The target is the bacterial PolC-type DNA polymerase III.

Target sequence: MDTTFTAIDFETANPQGWSICQVGLVRYEAGVIVKEINFLVQPPDNYYWSNFIAIHGITPWHTVEAPVFSNVWAHIEPYIREQIVVAHNGLSFDFPVLTKTLTYYSIEAPDYVKKDTCRIYKKNLAALCTMHNIPLNHHDALSDARACGELYLRYLRGG

Starting minibinder: DENREKLIKAKEKLFEALWDGDGDKEEMIKVLEVVKEILKEMKEENKDNPKKVKELEELIELVDDIIENLKNDDDFFDFKIYLLYRGLEAIASQ

Modelled complex:
């Protein structure tokens, strides 16, 4: 099994699929973490629903000086283009969100191989982290991405 | 709280829809209408808490948006179902 892959998680500000406000990314090469990224992102119009703020704690004040996604993309694209990319609920959320965000900024989406730990394990991330004794600060993008990457690595090693 | 219990049950049905993909639009609309009525009742129960009222109003708006997408035969509501599931989880755990 190939243990070179990228785990991602996005937080969004509102129901629009292009409203990313945090990027968490963990790069694994040969089963070892070689890069971690945790960027705040200013969503379009810096617009947030109160419900989303209540979930992840990110507010317009946190992102008022943050770069927009088009400025962040160059930093994460090398870990996505033609890579195995894994996200928990990624087929339902993170991968469509990435596509919608790239389209919003007129950026051509790259090809990559999509893996979804929720389709593999059929449980929510918090439940899996409890079962597997994986540390989790849930709804923090880097923490969620790291947990997802650990779950995927365990699956590859015989699960 | 009885409304939290009802919400938890509805949330579980929404989570199953995210990965089953069975596409029973009429059944999903019925679940969403139940969720909407629960959220309206919770809004009235919390009418003295403007922050919580705003959060519940946002979730009701999301429910209406998903129902409209389903009625118009839009391809794409899976990520909105995920967003609603997450929002209901947060409300139920408060």

Nothing here is measured in a lab: both the structures and the verdict on each change come from computer predictions.

Will the target be bound less tightly after E58L/D78A/L83Q in the binder? Yes, far less tightly, by prediction, so the starting design remains the baseline, the best design so far. In it, binder E58 hydrogen-bonds to the backbone of target S50 and N51, D78 grazes target S92, and L83 rests against target P15, F52 and F93. Leucine cannot make glutamate's hydrogen bonds, which may matter, but the variant has no reliable placement to inspect.

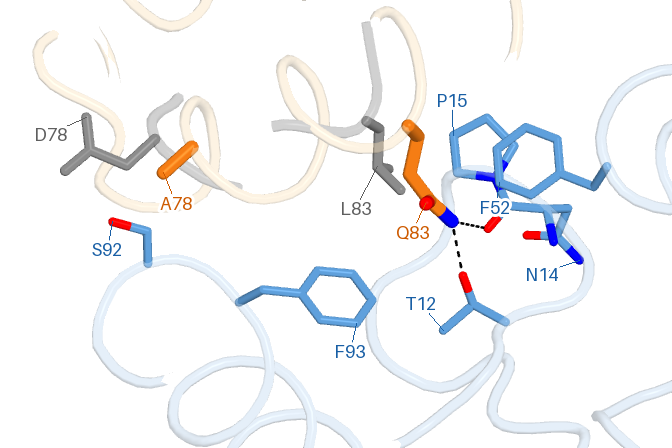
Binder L83Q and D78A near target P15, F52, S92 and F93, with old side chains gray, new ones orange and target residues blue. Here and below, any dashes link polar atoms that lie close in one sampled model; the text goes by what most predictions agree on, which may be fewer bonds.

Is the L59Y/D78H/G87I variant a stronger binder? No, it is predicted to be much weaker, with no convincing docked position. In the baseline, binder L59 leans on target N51, while G87 on helix 4 just reaches target N51 and I55. A branched side chain may not fit where glycine sits, though the other mutations could also contribute.

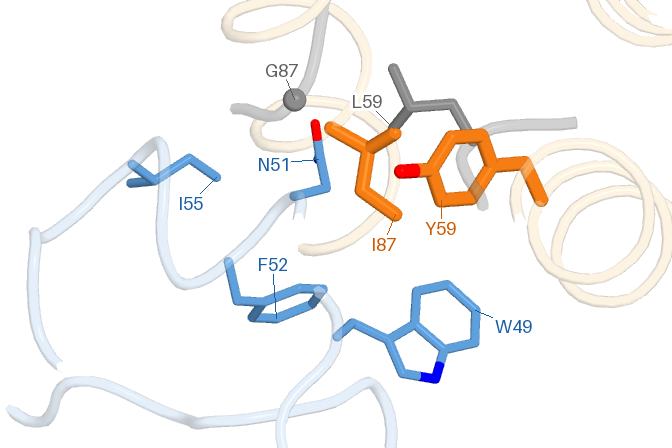
Binder G87I and L59Y beside target W49, N51, F52 and I55.

Will L18F/E58N/E61F let the binder engage the target more strongly? No, less strongly, according to the prediction. Binder N58 hydrogen-bonds to target N51 but lacks glutamate's bonds to the target backbone, perhaps because it is shorter and uncharged. The new rings add little: F61 only brushes target W49, where E61 lay against it, and F18 hardly reaches target S92.

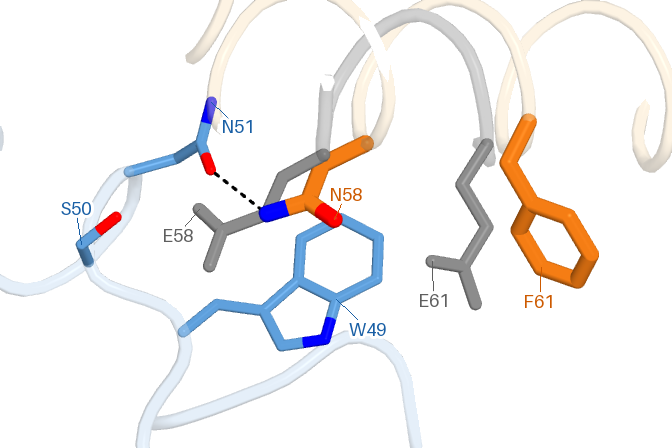
Binder E58N and E61F with target W49, S50 and N51.

What does E61R/F76M/R86Q do to the strength of the complex? It is predicted to weaken it. Binder R61 keeps the contact with target W49, and M76, in a loop, settles against target K100. Neutral Q86, however, loses arginine's salt bridge to target E11 and its contact with target I55. The missing charge pair is the likeliest cost.

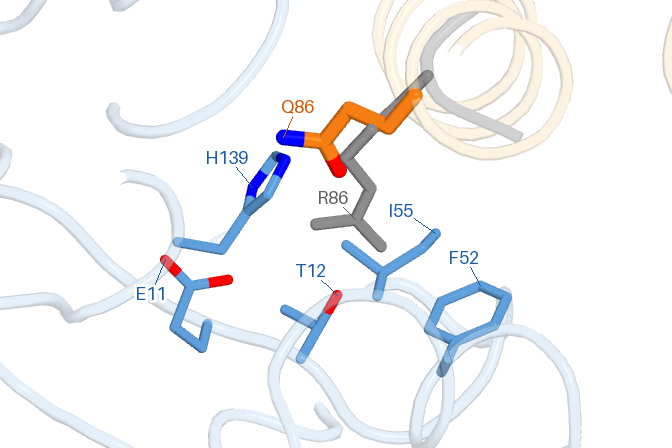
Binder R86Q among target E11, I55 and H139.

If you tried E55L/L83F/A90N, what would you anticipate for binding? The prediction is essentially no change, and the baseline stays. Binder L55 keeps touching target S50 and N51. F83 trades target P15 and F93 for N51 and I55, while N90 gives up alanine's contact with target I55. The gains and losses may cancel.

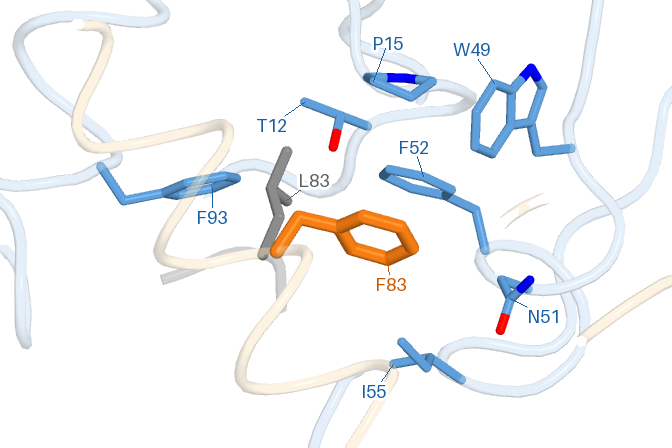
Binder L83F surrounded by target P15, N51, F52, I55 and F93.

Will the target be held less tightly after L59F/Y82F/R86H? Yes, the computed hold is far looser, and the binder cannot be placed with confidence. In the baseline, binder Y82 lies against target N89 and F93, one helical turn from R86. Histidine is shorter than arginine and mostly neutral, so losing the salt bridge to target E11 is again a plausible cause.

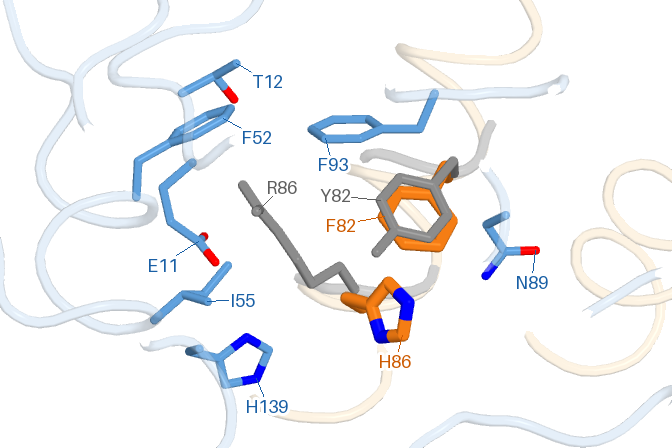
Binder R86H and Y82F near target E11, N89, F93 and H139.

Does L83Q/Y85F make a stronger binder? No, a weaker one is predicted. Binder Q83 keeps leucine's contacts and adds hydrogen bonds to target T12 and the backbone of target N14. F85 loses a faint touch on target N124, and binder A90 parts from target I55. These contacts do not readily explain the decline.

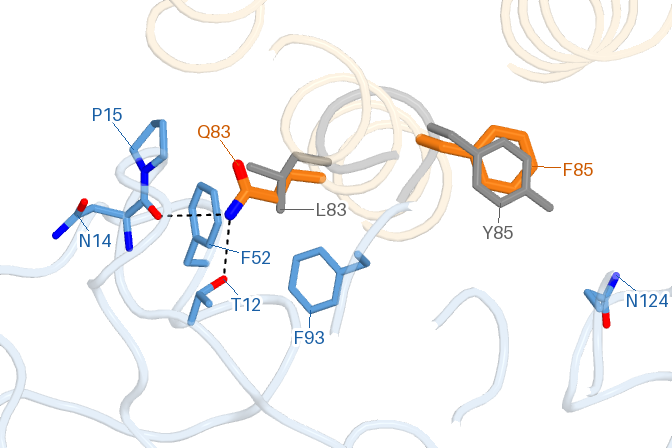
Binder L83Q and Y85F with target T12, N14, F52 and N124.

Will Y82V/A90Y let the binder grip the target more strongly? Yes, more strongly in the model, and this variant becomes the baseline. Binder V82 keeps target F93 but lets go of N89. Farther along helix 4, Y90 covers target A54 and I55, where alanine reached only I55. The broader nonpolar contact may help, although this step cannot separate the two mutations.

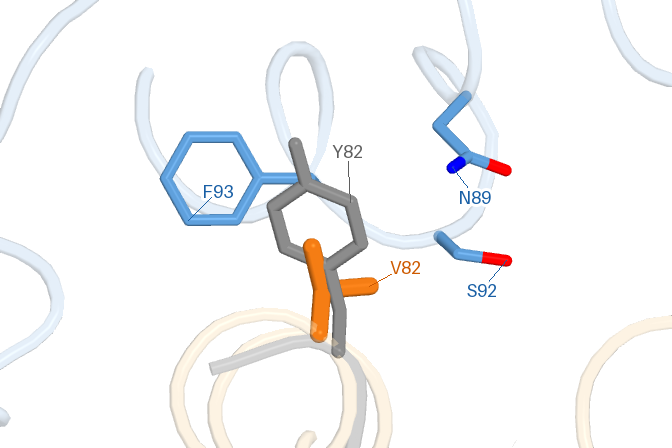
Binder Y82V beside target N89, S92 and F93.

How does F79L/L83D affect the strength of the complex? It is predicted to weaken it greatly, leaving no trustworthy arrangement. In the baseline, binder F79 lies against target G17, F93, V97 and K100, and its backbone bonds to that of target S92. Leucine may fill that space less well, and aspartate at 83 would probably bury a charge among the target's nonpolar P15, F52 and F93.

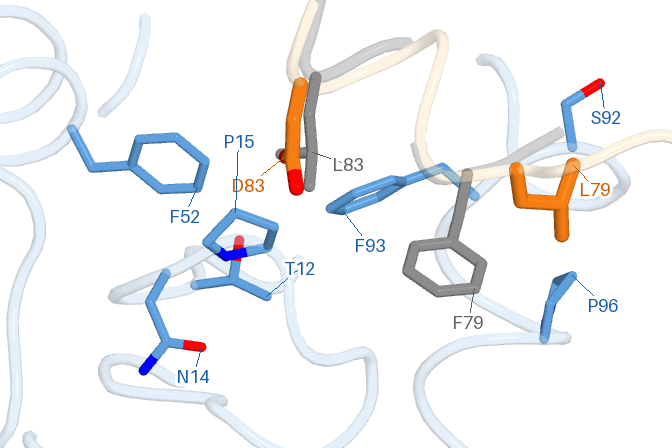
Binder F79L and L83D, laid onto the earlier design's pose, near target P15, F52, S92 and F93.

What would you expect for binding from D65M/F79I/L83Q? An improvement is predicted, and all three mutations join the baseline. Binder D65 on helix 3 had no steady partner, whereas M65 reaches target P15 and W49. I79 sits against target G17, F93, P96 and V97, and Q83 again hydrogen-bonds to target T12 and N14. Since L83Q also appears in two losing steps, its value may depend on the residues that accompany it.

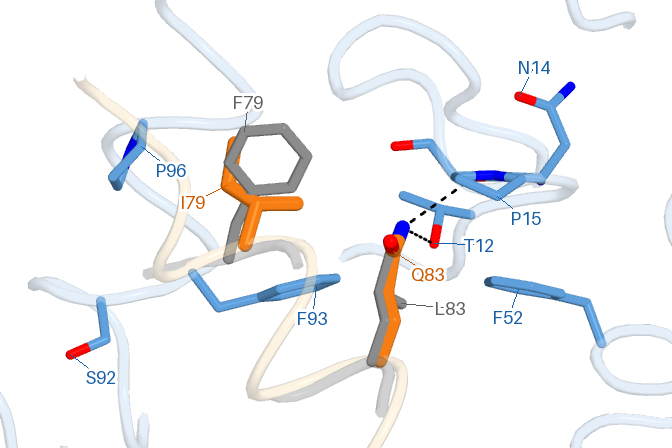
Binder F79I and L83Q among target T12, N14, F93 and P96.

Will the target be bound less tightly after F15N/E58V/L62V? Yes, far less tightly in the prediction, and the binder sits differently. On helix 1, N15 loses phenylalanine's contacts with target C118 and N124. V58 has no hydrogen bonds to target S50 and N51 and instead meets target P15, Q16, Y47 and W49, while V62 still touches P15. Removing two anchors together may be what lets the binder move.

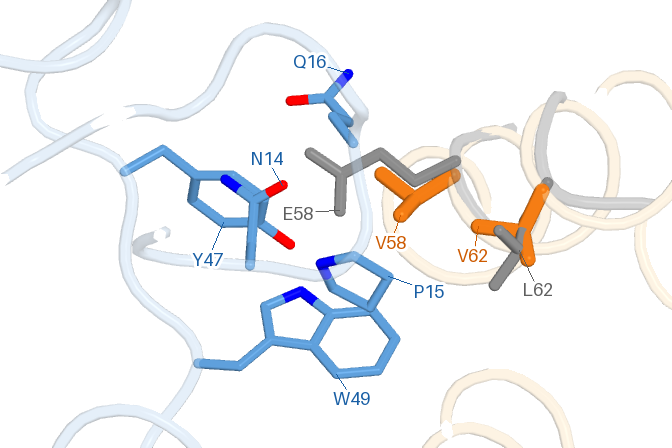
Binder E58V and L62V near target P15, Q16, Y47 and W49, with the old binder laid onto the new pose.

Is the V82I/Q83G variant a stronger binder? No, it is modelled as weaker. Binder I82 touches target F93 just as valine does, but G83 loses all of glutamine's hydrogen bonds and packing. The vacated space is the probable cause, and glycine's flexibility may also unsettle the helix.

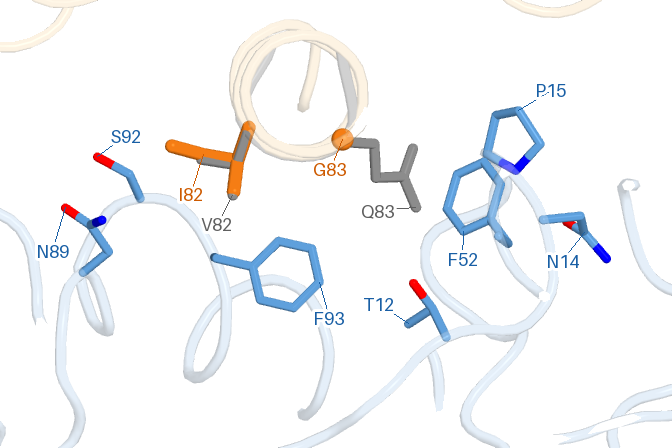
Binder Q83G and V82I with target T12, N14, F52 and F93.

Will V82G/Q83W let the binder engage the target more strongly? No, it is expected to engage much less strongly, from a shifted position. Binder G82 loses target F93. W83 still meets target P15, F52 and F93, but without the hydrogen bonds to T12 and N14. Tryptophan may be too bulky here, especially with support lost next door.

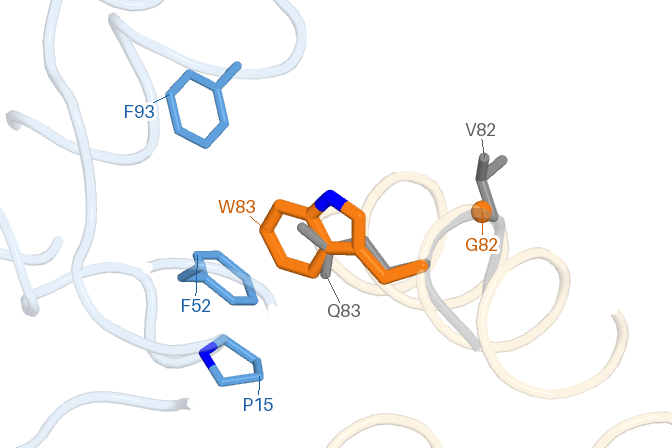
Binder Q83W and V82G near target P15, F52 and F93, with the old binder laid onto the new pose.

What does W19E/M65W do to the strength of the complex? Nothing notable is predicted, so neither mutation is kept. Binder E19 retains target K122 but loses tryptophan's contacts with target C118 and K123. W65 keeps target P15 and drops W49. New contacts elsewhere, including binder F15 against target K122, may compensate.

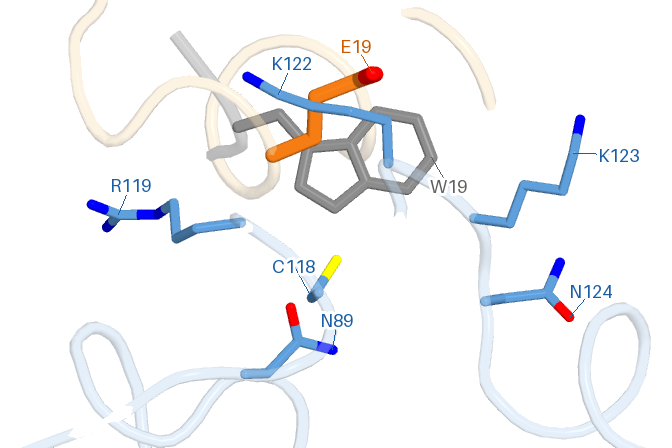
Binder W19E beside target C118, R119, K122 and K123.

If you tried L59Y/Y85K, what outcome would you anticipate? Computed binding is essentially unchanged, and the baseline stands. Binder Y59 leans on target N51 as leucine does, and K85, like tyrosine, only skims target N124. Both positions seem tolerant, which suggests that L59Y alone does not account for the earlier drop with L59Y/D78H/G87I.

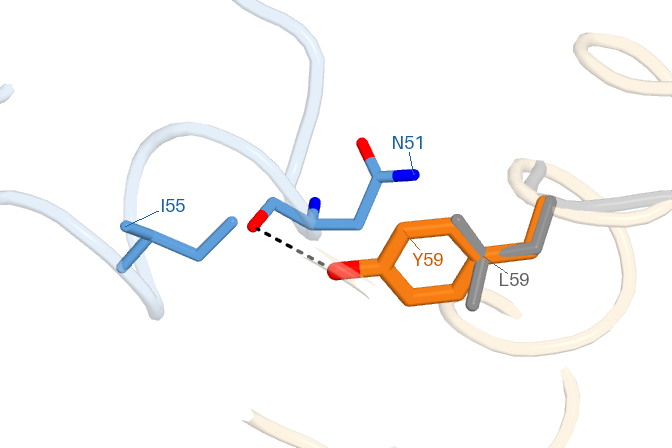
Binder L59Y next to target N51 and I55.

Will the target be held less tightly after E55L/D78G/V82Y? No, more tightly, by prediction, making this the new baseline. Binder L55 touches target S50 as well as N51, G78 eases away from target S92, and the restored Y82 regains target N89. Helix 1 also gains backbone hydrogen bonds with target S92 and R119. No single mutation can take the credit, as E55L also features in a neutral step.

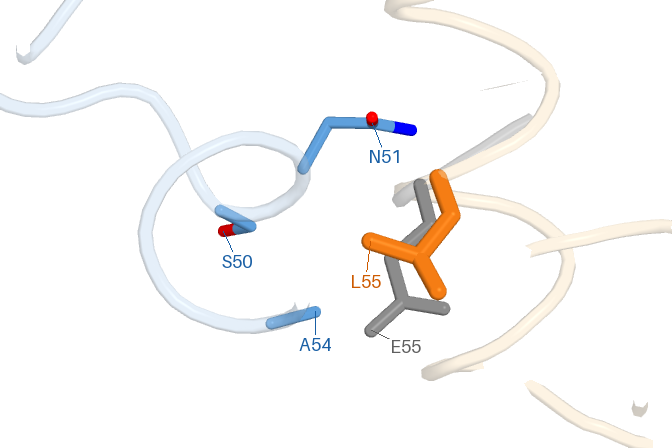
Binder E55L alongside target S50, N51 and A54.

Is the K54Y/L59R/Q83T variant a stronger binder? No, its predicted binding is weaker. Binder Y54 makes fuller contact with target S50, and R59 keeps target N51. T83, however, touches only target F52, and binder K80 loses its hydrogen bond to the backbone of target P15. Threonine is polar but probably too short to reach glutamine's partners.

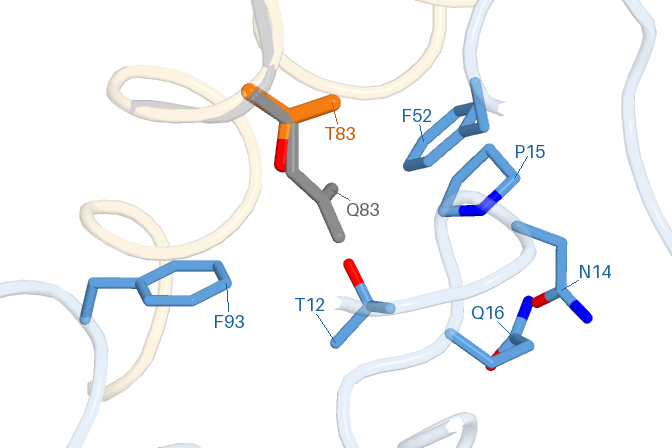
Binder Q83T among target T12, N14, P15, F52 and F93.

Will W19A/M42Y/L59Q let the binder engage the target more strongly? No, about as strongly in the model, so the mutations are set aside. Binder A19 loses tryptophan's packing but makes backbone hydrogen bonds with target R119 and K122. Y42 on helix 2 has no steady target contact, and Q59 only grazes target N51. A new salt bridge from binder D20 to target K122 may offset the losses.

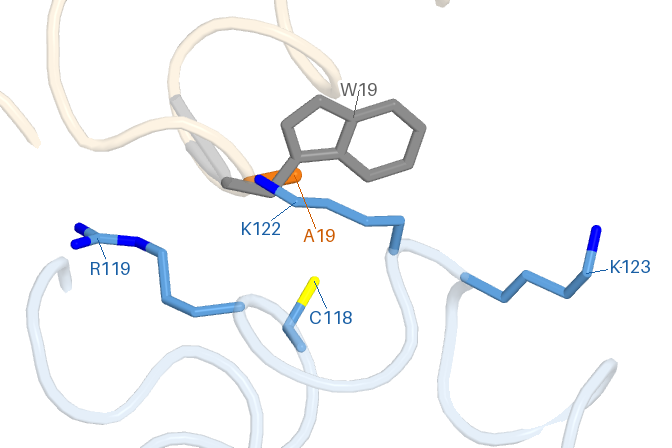
Binder W19A with target C118, R119, K122 and K123.

The best design overall is the baseline reached with E55L/D78G/V82Y. It differs from the start by E55L/D65M/D78G/F79I/L83Q/A90Y and is predicted to bind far better, with a confidently modelled interface.

Final sequence: DENREKLIKAKEKLFEALWDGDGDKEEMIKVLEVVKEILKEMKEENKDNPKKVKLLEELIELVDMIIENLKNDDDFFGIKIYQLYRGLEYIASQ

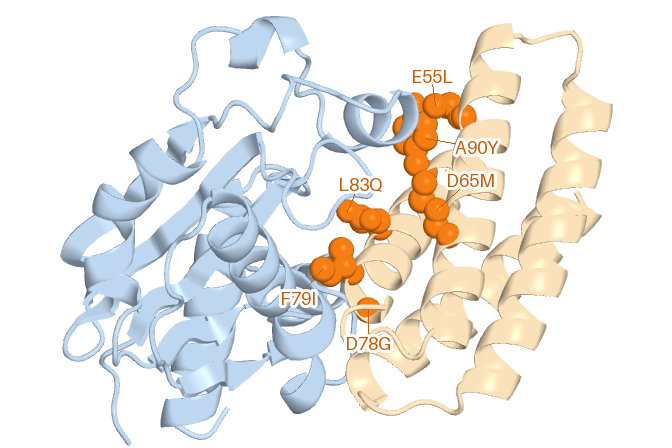
The whole final complex, with the target pale blue, the binder pale orange and side chains that differ from the start as orange spheres.

For this target, the predictions favor a binder whose helix 4 combines nonpolar packing with long polar side chains. Binder I79 and Y82 gather around target F93, and Y90 covers target A54 and I55. R86 supplies a positive charge for target E11. In the final setting, Q83 lies against target P15, F52 and F93 while hydrogen-bonding to T12 and N14.

On helix 3, they favor glutamate at 58 to bond with the backbone of target S50 and N51, flanked by nonpolar L55 and M65. On helix 1, aromatic F15 rests against target C118, K123 and N124. Binder positions 19, 59 and 85 appear more forgiving.

The predictions argue against replacing binder E58 or R86, putting a small, acidic or very bulky residue at 83, or crowding position 87. Because every step changes several residues at once, these preferences remain inferences, best supported where several steps agree.